Side-chain recognition between an antibody Fv and a DUF1971 protein

The target, a bacterial DUF1971 domain-containing protein: MNYQNEALPQGAVKAGSTPSMTEETVVPGILKKHLAPKGKFGYLVVEEGALQFVWEDDADNVLDADPEHPILIFPERYHHVSITGKVRFRVEFYDVGGIDIADSLSNEGERPGEDFL

The starting Fv: VH: QVQLVQSGAEVKKPGSSVKVSCKASGGSFSDYLIGWVRQAPGQGLEWVGSVIPTFGDINYARKFQGRVTITADKSSNIAYMELTSLRFEDTAVYYCARSVPPWYYFLNYDDSGDMEVWGQGTTVTVSS VL: QSALTQPPSASGSPGQSVTISCTGTYNLDDDGYLISWYQQHAGKVPKLMIFEGSKRPSGVPDRFSGSKSGNTASLTVSGLQAEDEADYYCSSYSLLDERSVFGGGTKLTVL

Predicted complex (target, then binder):
């Protein structure tokens, strides 16, 4: 098994969640290449079963997820989920608390003096 | 291309109930947010509630809690909104709308279809 | 009542820009809130113009733009045209609460 070894950033604040999904109810976009928006972390929680997670820029390193091994999804990084069998899971969404973290993740020139969450 | 067709106009007495239907054709229904919005004559838009049929995810505006019931029949692609204990102030046009689920914000999902589709509206008149 | 306040009216001449405000009692720039803008011509169904604060659905001209800062979301209509005369509503969806509210609406008149 190849598990991710990441934790939610300190100060993360829950901003929402998908409903629980199964291999039969999963939204198609999760199974295709996509990314989380700027300033948002995903936290994929497996409730039952298992699934696989793939970063598009590290495709040979397929990650496993199960009830004891969630996946932290970094903002703005392309990925997809692979369904390998029966599973129930959800994706929780988090803002990173504190302006310093948002500012360090998003050092874009068009927003000087405007803080980003 | 998806279309939403609502049931016809209704005239109701105070204290009665109304059930408005919203049928989707030509596209997906069950995985989308089906919202209900009303507009009293000469007034603004007011959110009533929503359902995502596949997940049974039902939410009501606090103002309507206890008087509104929103349901969906996934097999027929029909959503329903029932409002009970009708008052004169419930006179409005009731719209249904199909929207992408809000958590798609976190997926940057692009279905290249219509993001949001509205039904034609159902006029409900409450009069004695 | 709505937690979002809009001016009841706004106006501009053809070719000008008009900005319609939408002010909440909470931080609308918070990522837990999704802001949309709707256009409604008299006797017509509402049309989604802006979603997620600033994104435009396909087919909406780029002279419609949205922004948000603090407690205020804004819709800017540039290059005003006669067909822009309509009612405009903001809405806020809470990702945690899973509920929406609409602003009271703004009647835009093109002079």

Binder residues are prefixed H: (heavy) or L: (light), target residues are unprefixed, and numbering runs sequentially along each chain. Initially, CDR-H2 covers Pro19, Met21 and Thr25, while CDR-H3 lays bulky side chains across a largely nonpolar surface including Val27, Ile30, Leu35 and Phe93. CDR-L1 faces Lys40 and Asp95. All structures and binding changes here come from computer prediction, not from experiment. Each round modifies the parent sequence, the best design so far, which is replaced only when a variant surpasses it.

Round 1. H:F106H with L:D31E gives a much lower predicted affinity. In the parent, H:Phe106 packs against Lys40 and Phe93, and L:Asp31 forms a salt bridge with Lys40 close to the like-charged Asp95. The variant cannot be placed reliably. Histidine may be too polar here, while glutamate retains the potential repulsion.

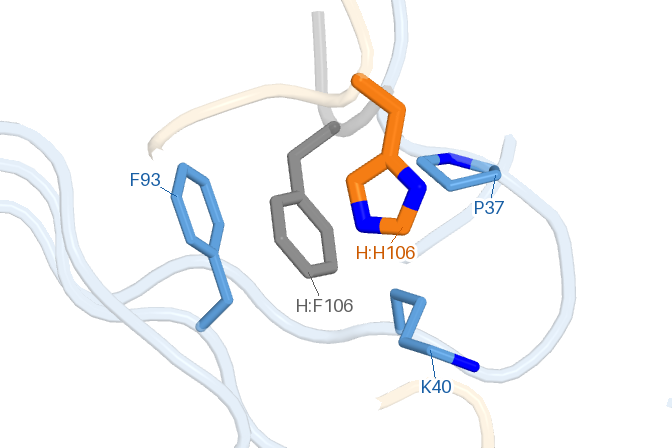
H:F106H overlaid on the parent pose near Lys40 and Phe93, with the old side chain gray, the new one orange and target residues blue. Dashes in these pictures mark polar contacts in a single prediction; the text follows the consensus of the predictions, so the two can differ.

Round 2. With H:L107Q and L:D31W, predicted affinity is lower. Glutamine puts an amide where leucine meets the nonpolar Ile30, and tryptophan brings bulk between Lys40 and Asp95. Either could be a mismatch, but the binding mode is uncertain.

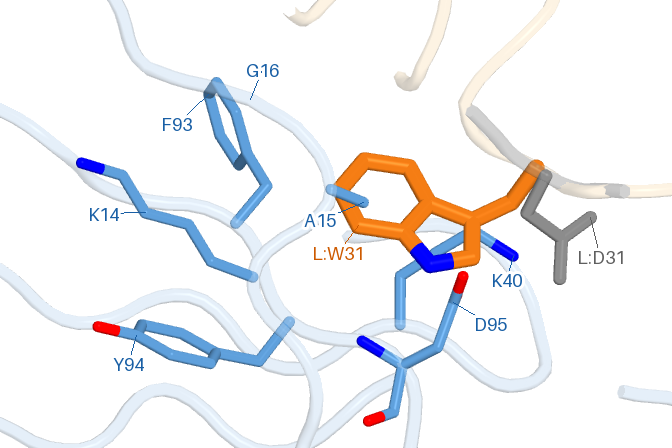
L:D31W overlaid on the parent pose near Lys40, Phe93 and Asp95.

Round 3. Combining H:N108K and L:D31Q lowers predicted affinity sharply. H:Asn108 rests against Leu35, where a long, charged lysine may fit poorly. Glutamine removes the charge facing Lys40 and Asp95, but no dependable model shows its effect.

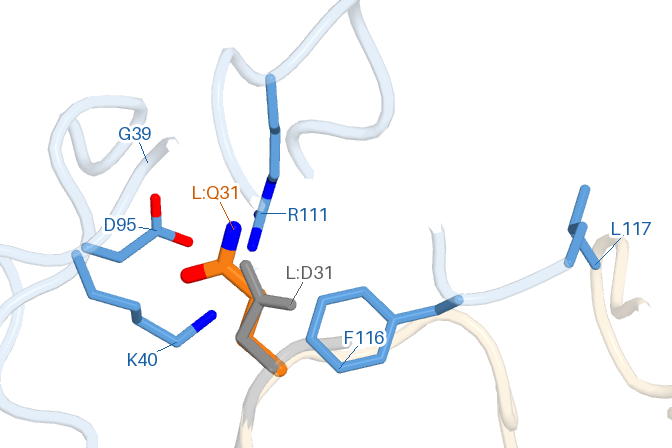
L:D31Q with Gly39, Lys40 and Asp95.

Round 4. H:F106L and H:Y109S leave predicted affinity far lower. The pair strips away the rings contacting Lys40 and Phe93 and, separately, Gly29. Lost packing surface is a plausible cause, although the new contacts are unresolved.

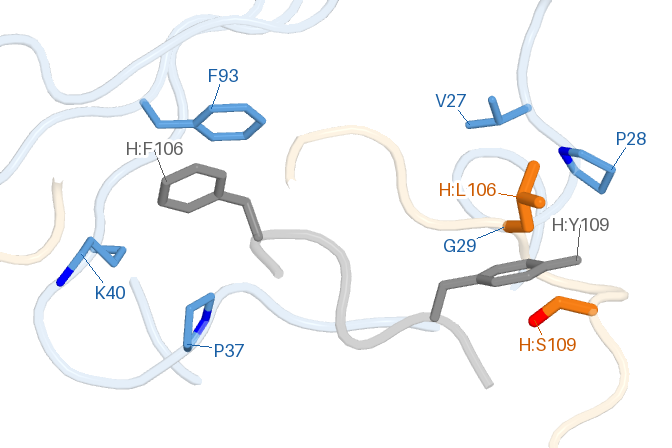
H:F106L and H:Y109S overlaid on the parent pose near Gly29, Lys40 and Phe93.

Round 5. Pairing H:T54V with H:F106L also produces a large fall in predicted affinity. Valine keeps threonine's shape beside Thr25 but lacks its hydroxyl. Docking is again uncertain, and the recurrence of H:F106L suggests, without proving, that leucine replaces the flat ring poorly.

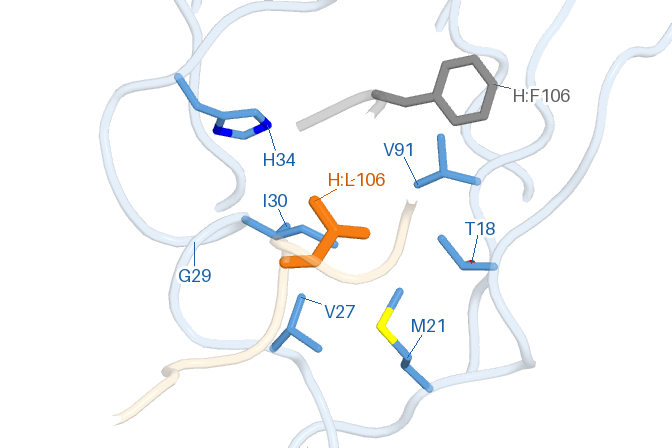
H:F106L overlaid on the parent pose, with Val27, Ile30 and His34.

Round 6. The substitutions H:L107F and L:L96R reduce predicted affinity. A rigid ring replaces the leucine on Ile30, and a charge replaces the leucine grazing the Lys14–Gly16 strand. Crowding or repulsion from Lys14 is conceivable, but the geometry is too doubtful to decide.

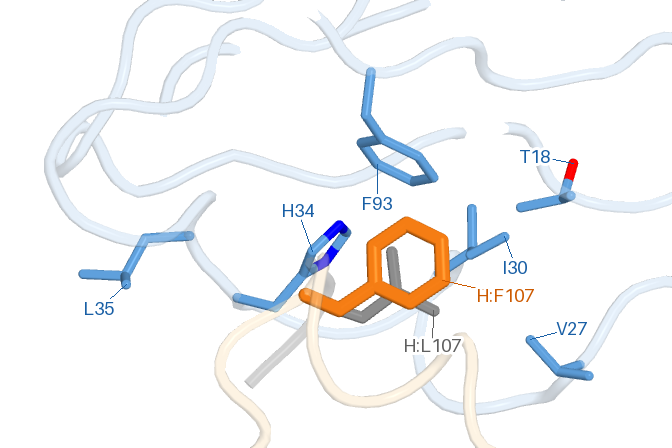
H:L107F among Val27, Ile30, Leu35 and Phe93.

Round 7. For H:F55M with H:F106W, predicted affinity is much lower. Flexible methionine replaces the ring on Pro19, Met21 and Thr25, while a larger ring faces Lys40 and Phe93. No clear arrangement emerges, suggesting that hydrophobicity alone is insufficient at one or both positions.

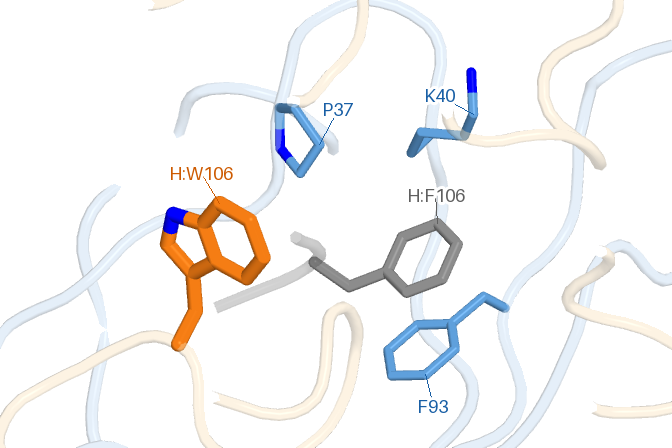
H:F106W overlaid on the parent pose near Pro37, Lys40 and Phe93.

Round 8. H:Y104L plus L:L95W yields a lower predicted affinity. The first removes the ring on Val27, and the second enlarges a residue that only brushes Ala15 and Gly16. A light contact need not mean spare room, though the poorly defined complex cannot confirm crowding.

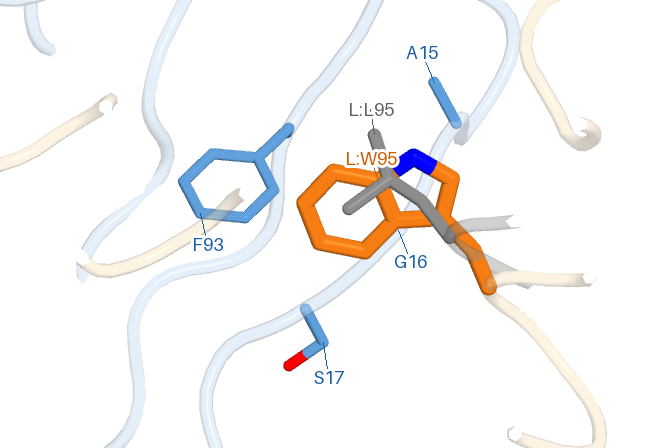
L:L95W beside Ala15, Gly16 and Phe93.

Round 9. Introducing H:F55Y and H:W103F makes predicted affinity drop steeply. The parent rings flank Pro19, with H:Trp103 also covering Thr18. Aromatic faces suit proline, but an added hydroxyl or a smaller ring may spoil the fit. The variant's orientation is unsettled.

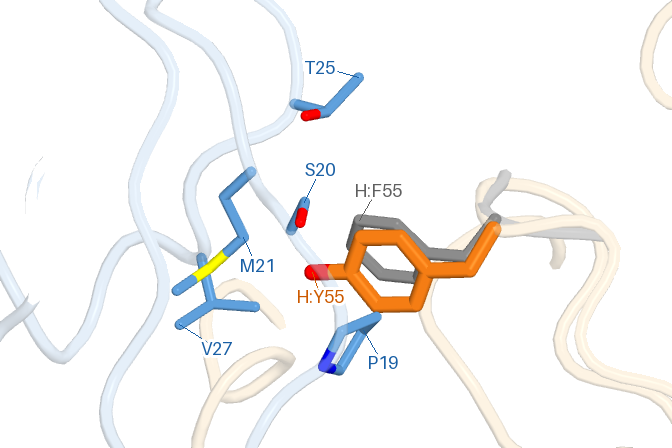
H:F55Y overlaid on the parent pose near Pro19, Met21 and Thr25.

Round 10. With H:Y105P and H:Y109F, predicted affinity falls far below the parent's. H:Tyr105 only skims Pro37 and Lys40, but proline also restricts the backbone and could distort CDR-H3. The ring on Gly29 meanwhile loses its hydroxyl. No trustworthy structure separates these effects.

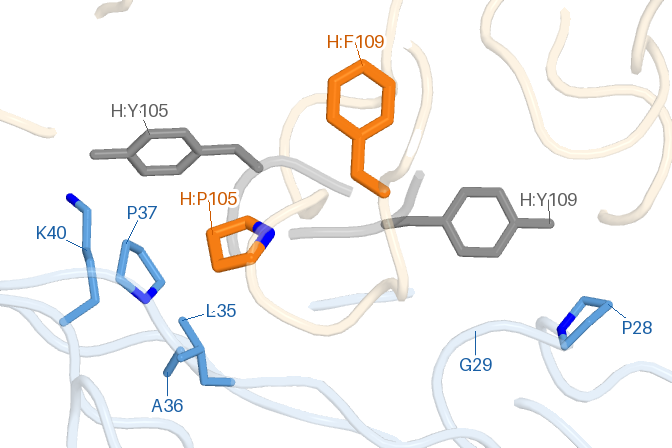
H:Y105P and H:Y109F with Gly29, Pro37 and Lys40.

Round 11. H:L107Y and L:D29S result in much lower predicted affinity. L:Asp29 has no persistent target contact, so suspicion falls on the bulky, polar-tipped tyrosine replacing leucine at Ile30. This remains an inference, as the variant has no well-defined placement.

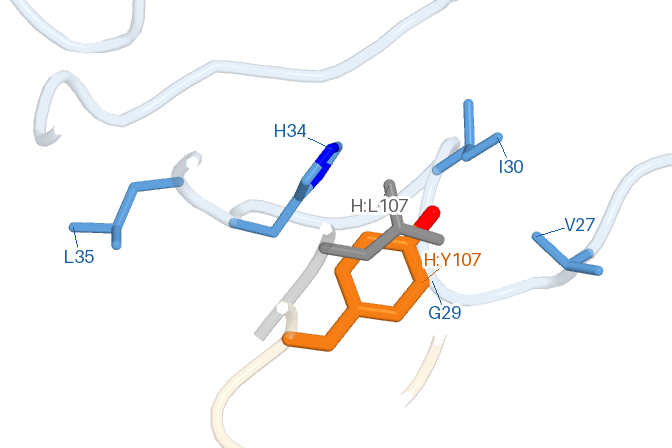
H:L107Y overlaid on the parent pose near Val27, Ile30 and Leu35.

Round 12. H:N108G with H:E116D gives a higher predicted affinity, and both enter the parent sequence. Where asparagine packs against Leu35, glycine lightly touches Leu35, Arg111, Pro112 and Phe116, and neighbouring H:Leu107 now reaches Phe93. Removing a side chain may let the loop settle closer. Neither acid at H:116 steadily contacts the target, though an indirect contribution is possible.

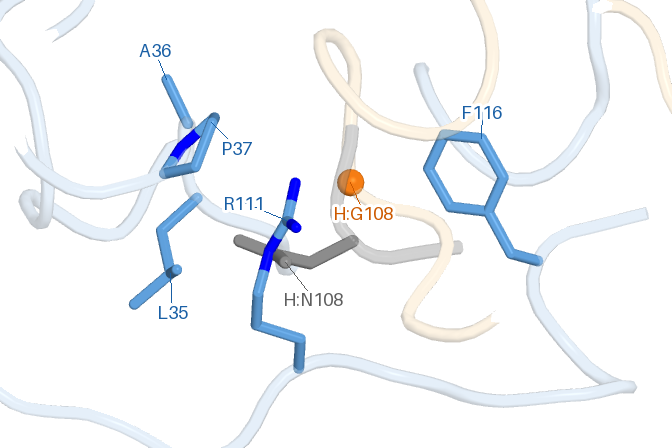
H:N108G with Leu35, Arg111 and Phe116.

Round 13. Adding H:D31K and L:D31S raises predicted affinity, and both are retained. The heavy-chain lysine grazes Thr25, Val26 and Pro28, where aspartate makes no lasting contact. The light-chain serine trades the salt bridge for hydrogen bonds to Lys40 and Asp95 and packs against Lys40, while L:Leu95 settles onto Gly16. A small, neutral hydroxyl plausibly serves both charges without repelling either, although the substitutions' shares are unknown.

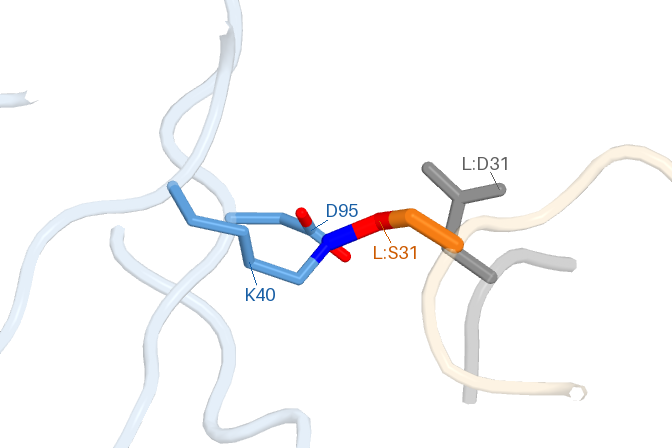
L:D31S with Lys40 and Asp95.

Round 14. After H:Y105D and H:D110S, predicted affinity is far lower. In the current parent, H:Tyr105 lightly touches Pro37 and Arg111, and H:Asp110 brushes Gly113. These slight contacts do not explain the loss, and the variant's binding mode is unclear. Loop shape may be involved.

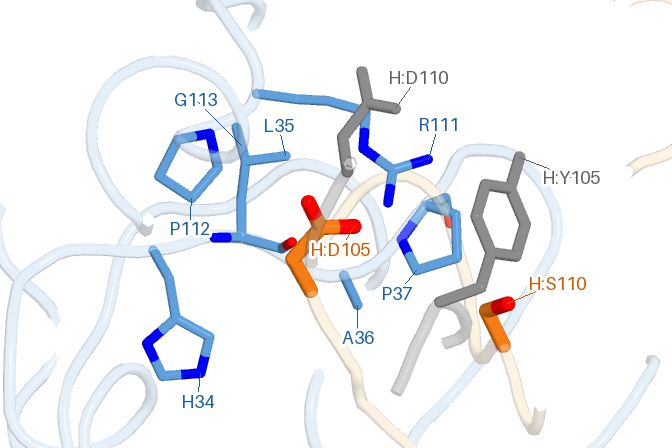
H:Y105D and H:D110S overlaid on the parent pose near Pro37, Arg111 and Gly113.

Round 15. H:F55H together with H:G108V lowers predicted affinity greatly. Histidine brings polarity to the patch of Pro19, Met21 and Thr25, and branched valine needs room near Leu35 and Phe116 that glycine does not. Either could explain why no convincing complex is obtained.

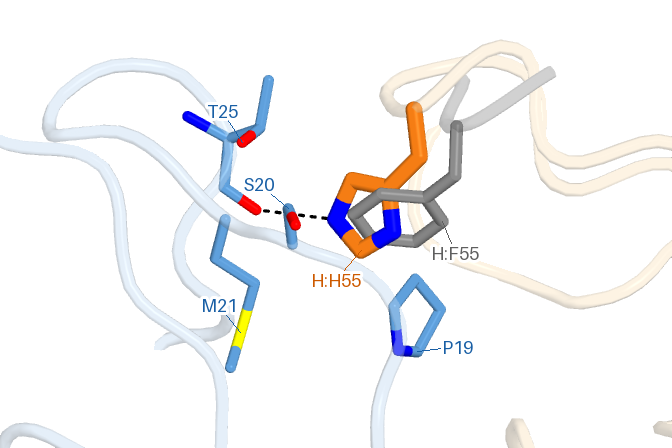
H:F55H beside Pro19, Met21 and Thr25.

Round 16. The pair H:W103Y and H:Y105W causes a large decline in predicted affinity. H:Tyr103 keeps Thr18 and Pro19 but exchanges Val27 for Phe93, and H:Trp105 loses tyrosine's light hold on Pro37 and Arg111. H:Leu107 also leaves Val91 and Phe93, and L:Leu95 leaves Gly16. Changing ring sizes appears to disturb packing well beyond the substituted positions.

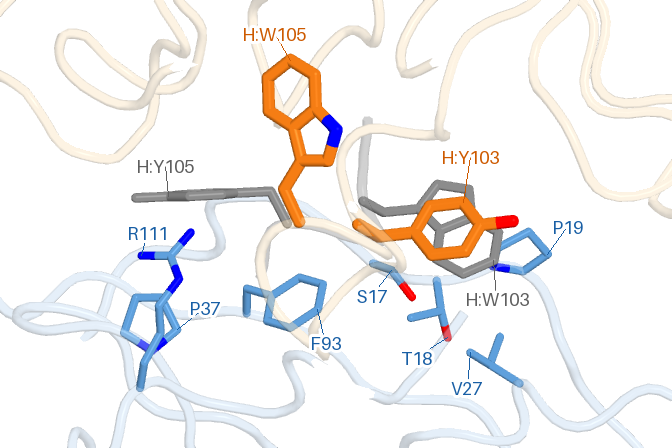
H:W103Y and H:Y105W with Thr18, Pro19, Val27, Pro37 and Phe93.

Round 17. With H:D111G and H:S112E, predicted affinity is higher, and both are kept. Neither original residue steadily touches the target, nor does the new glutamate, but glycine approaches Pro112 and Gly113. H:Val100 gains packing against Leu117, H:Tyr104 against Phe116 and H:Tyr105 against Pro37. Added flexibility may help the loop meet the target's C-terminal tail, apparently outweighing the loss of the L:Ser31 hydrogen bond to Asp95 and L:Leu96 packing on Lys14.

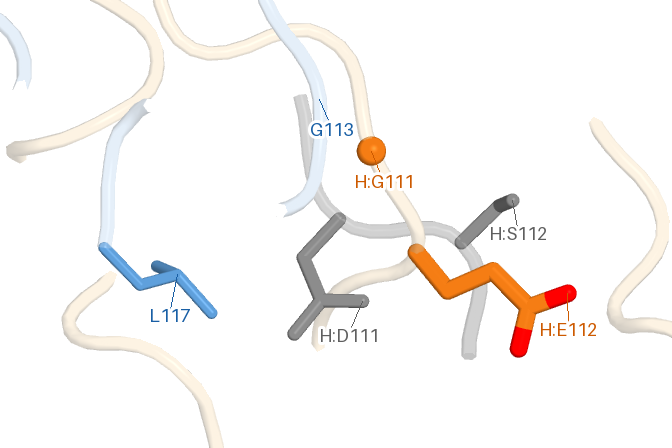
H:D111G and H:S112E with Gly113 and Leu117.

The best design combines the substitutions of rounds 12, 13 and 17. Its predicted affinity is much higher than at the start, and its interface is modelled with confidence.

Its sequence: VH: QVQLVQSGAEVKKPGSSVKVSCKASGGSFSKYLIGWVRQAPGQGLEWVGSVIPTFGDINYARKFQGRVTITADKSSNIAYMELTSLRFEDTAVYYCARSVPPWYYFLGYDGEGDMDVWGQGTTVTVSS VL: QSALTQPPSASGSPGQSVTISCTGTYNLDDSGYLISWYQQHAGKVPKLMIFEGSKRPSGVPDRFSGSKSGNTASLTVSGLQAEDEADYYCSSYSLLDERSVFGGGTKLTVL

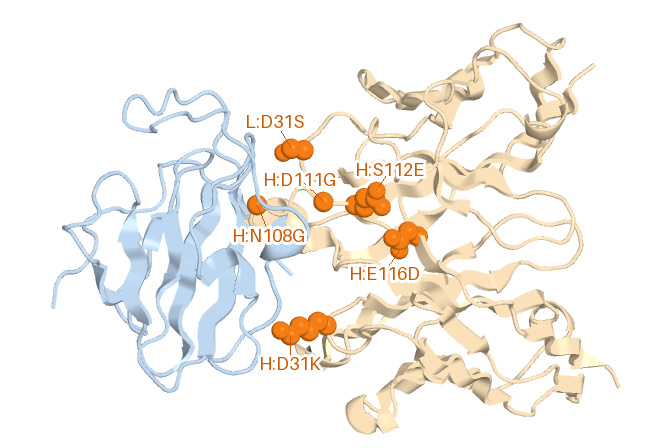
The final complex, with the target pale blue, the binder pale orange and side chains differing from the start as orange spheres.

Against this target, the predictions favor a closely fitted hydrophobic core. H:Phe55 and H:Trp103 flank Pro19, H:Phe106 covers Lys40 and Phe93, and branched, aliphatic H:Leu107 sits among Thr18, Ile30, Val91, Phe93 and Phe116. H:Tyr105 rests on Pro37, while H:Val100, H:Tyr104 and H:Tyr109 cover the tail at Phe116 and Leu117. Leucines at L:95 and L:96 line the strand around Ala15.

At the rim, the favored design has glycines at H:108 and H:111, an acid at H:110 paired with Arg111, and a small neutral serine at L:31 hydrogen-bonded to Lys40. L:Asp30 supplies the salt bridge to Lys40, though it remains near Asp95, just as L:Lys55 lies near the like-charged Arg111.

The predictions argue against resizing the core side chains or making them more polar, and against long or bulky residues at H:108 and L:31. Because every substitution is tested in a pair, these single-position preferences remain inferences.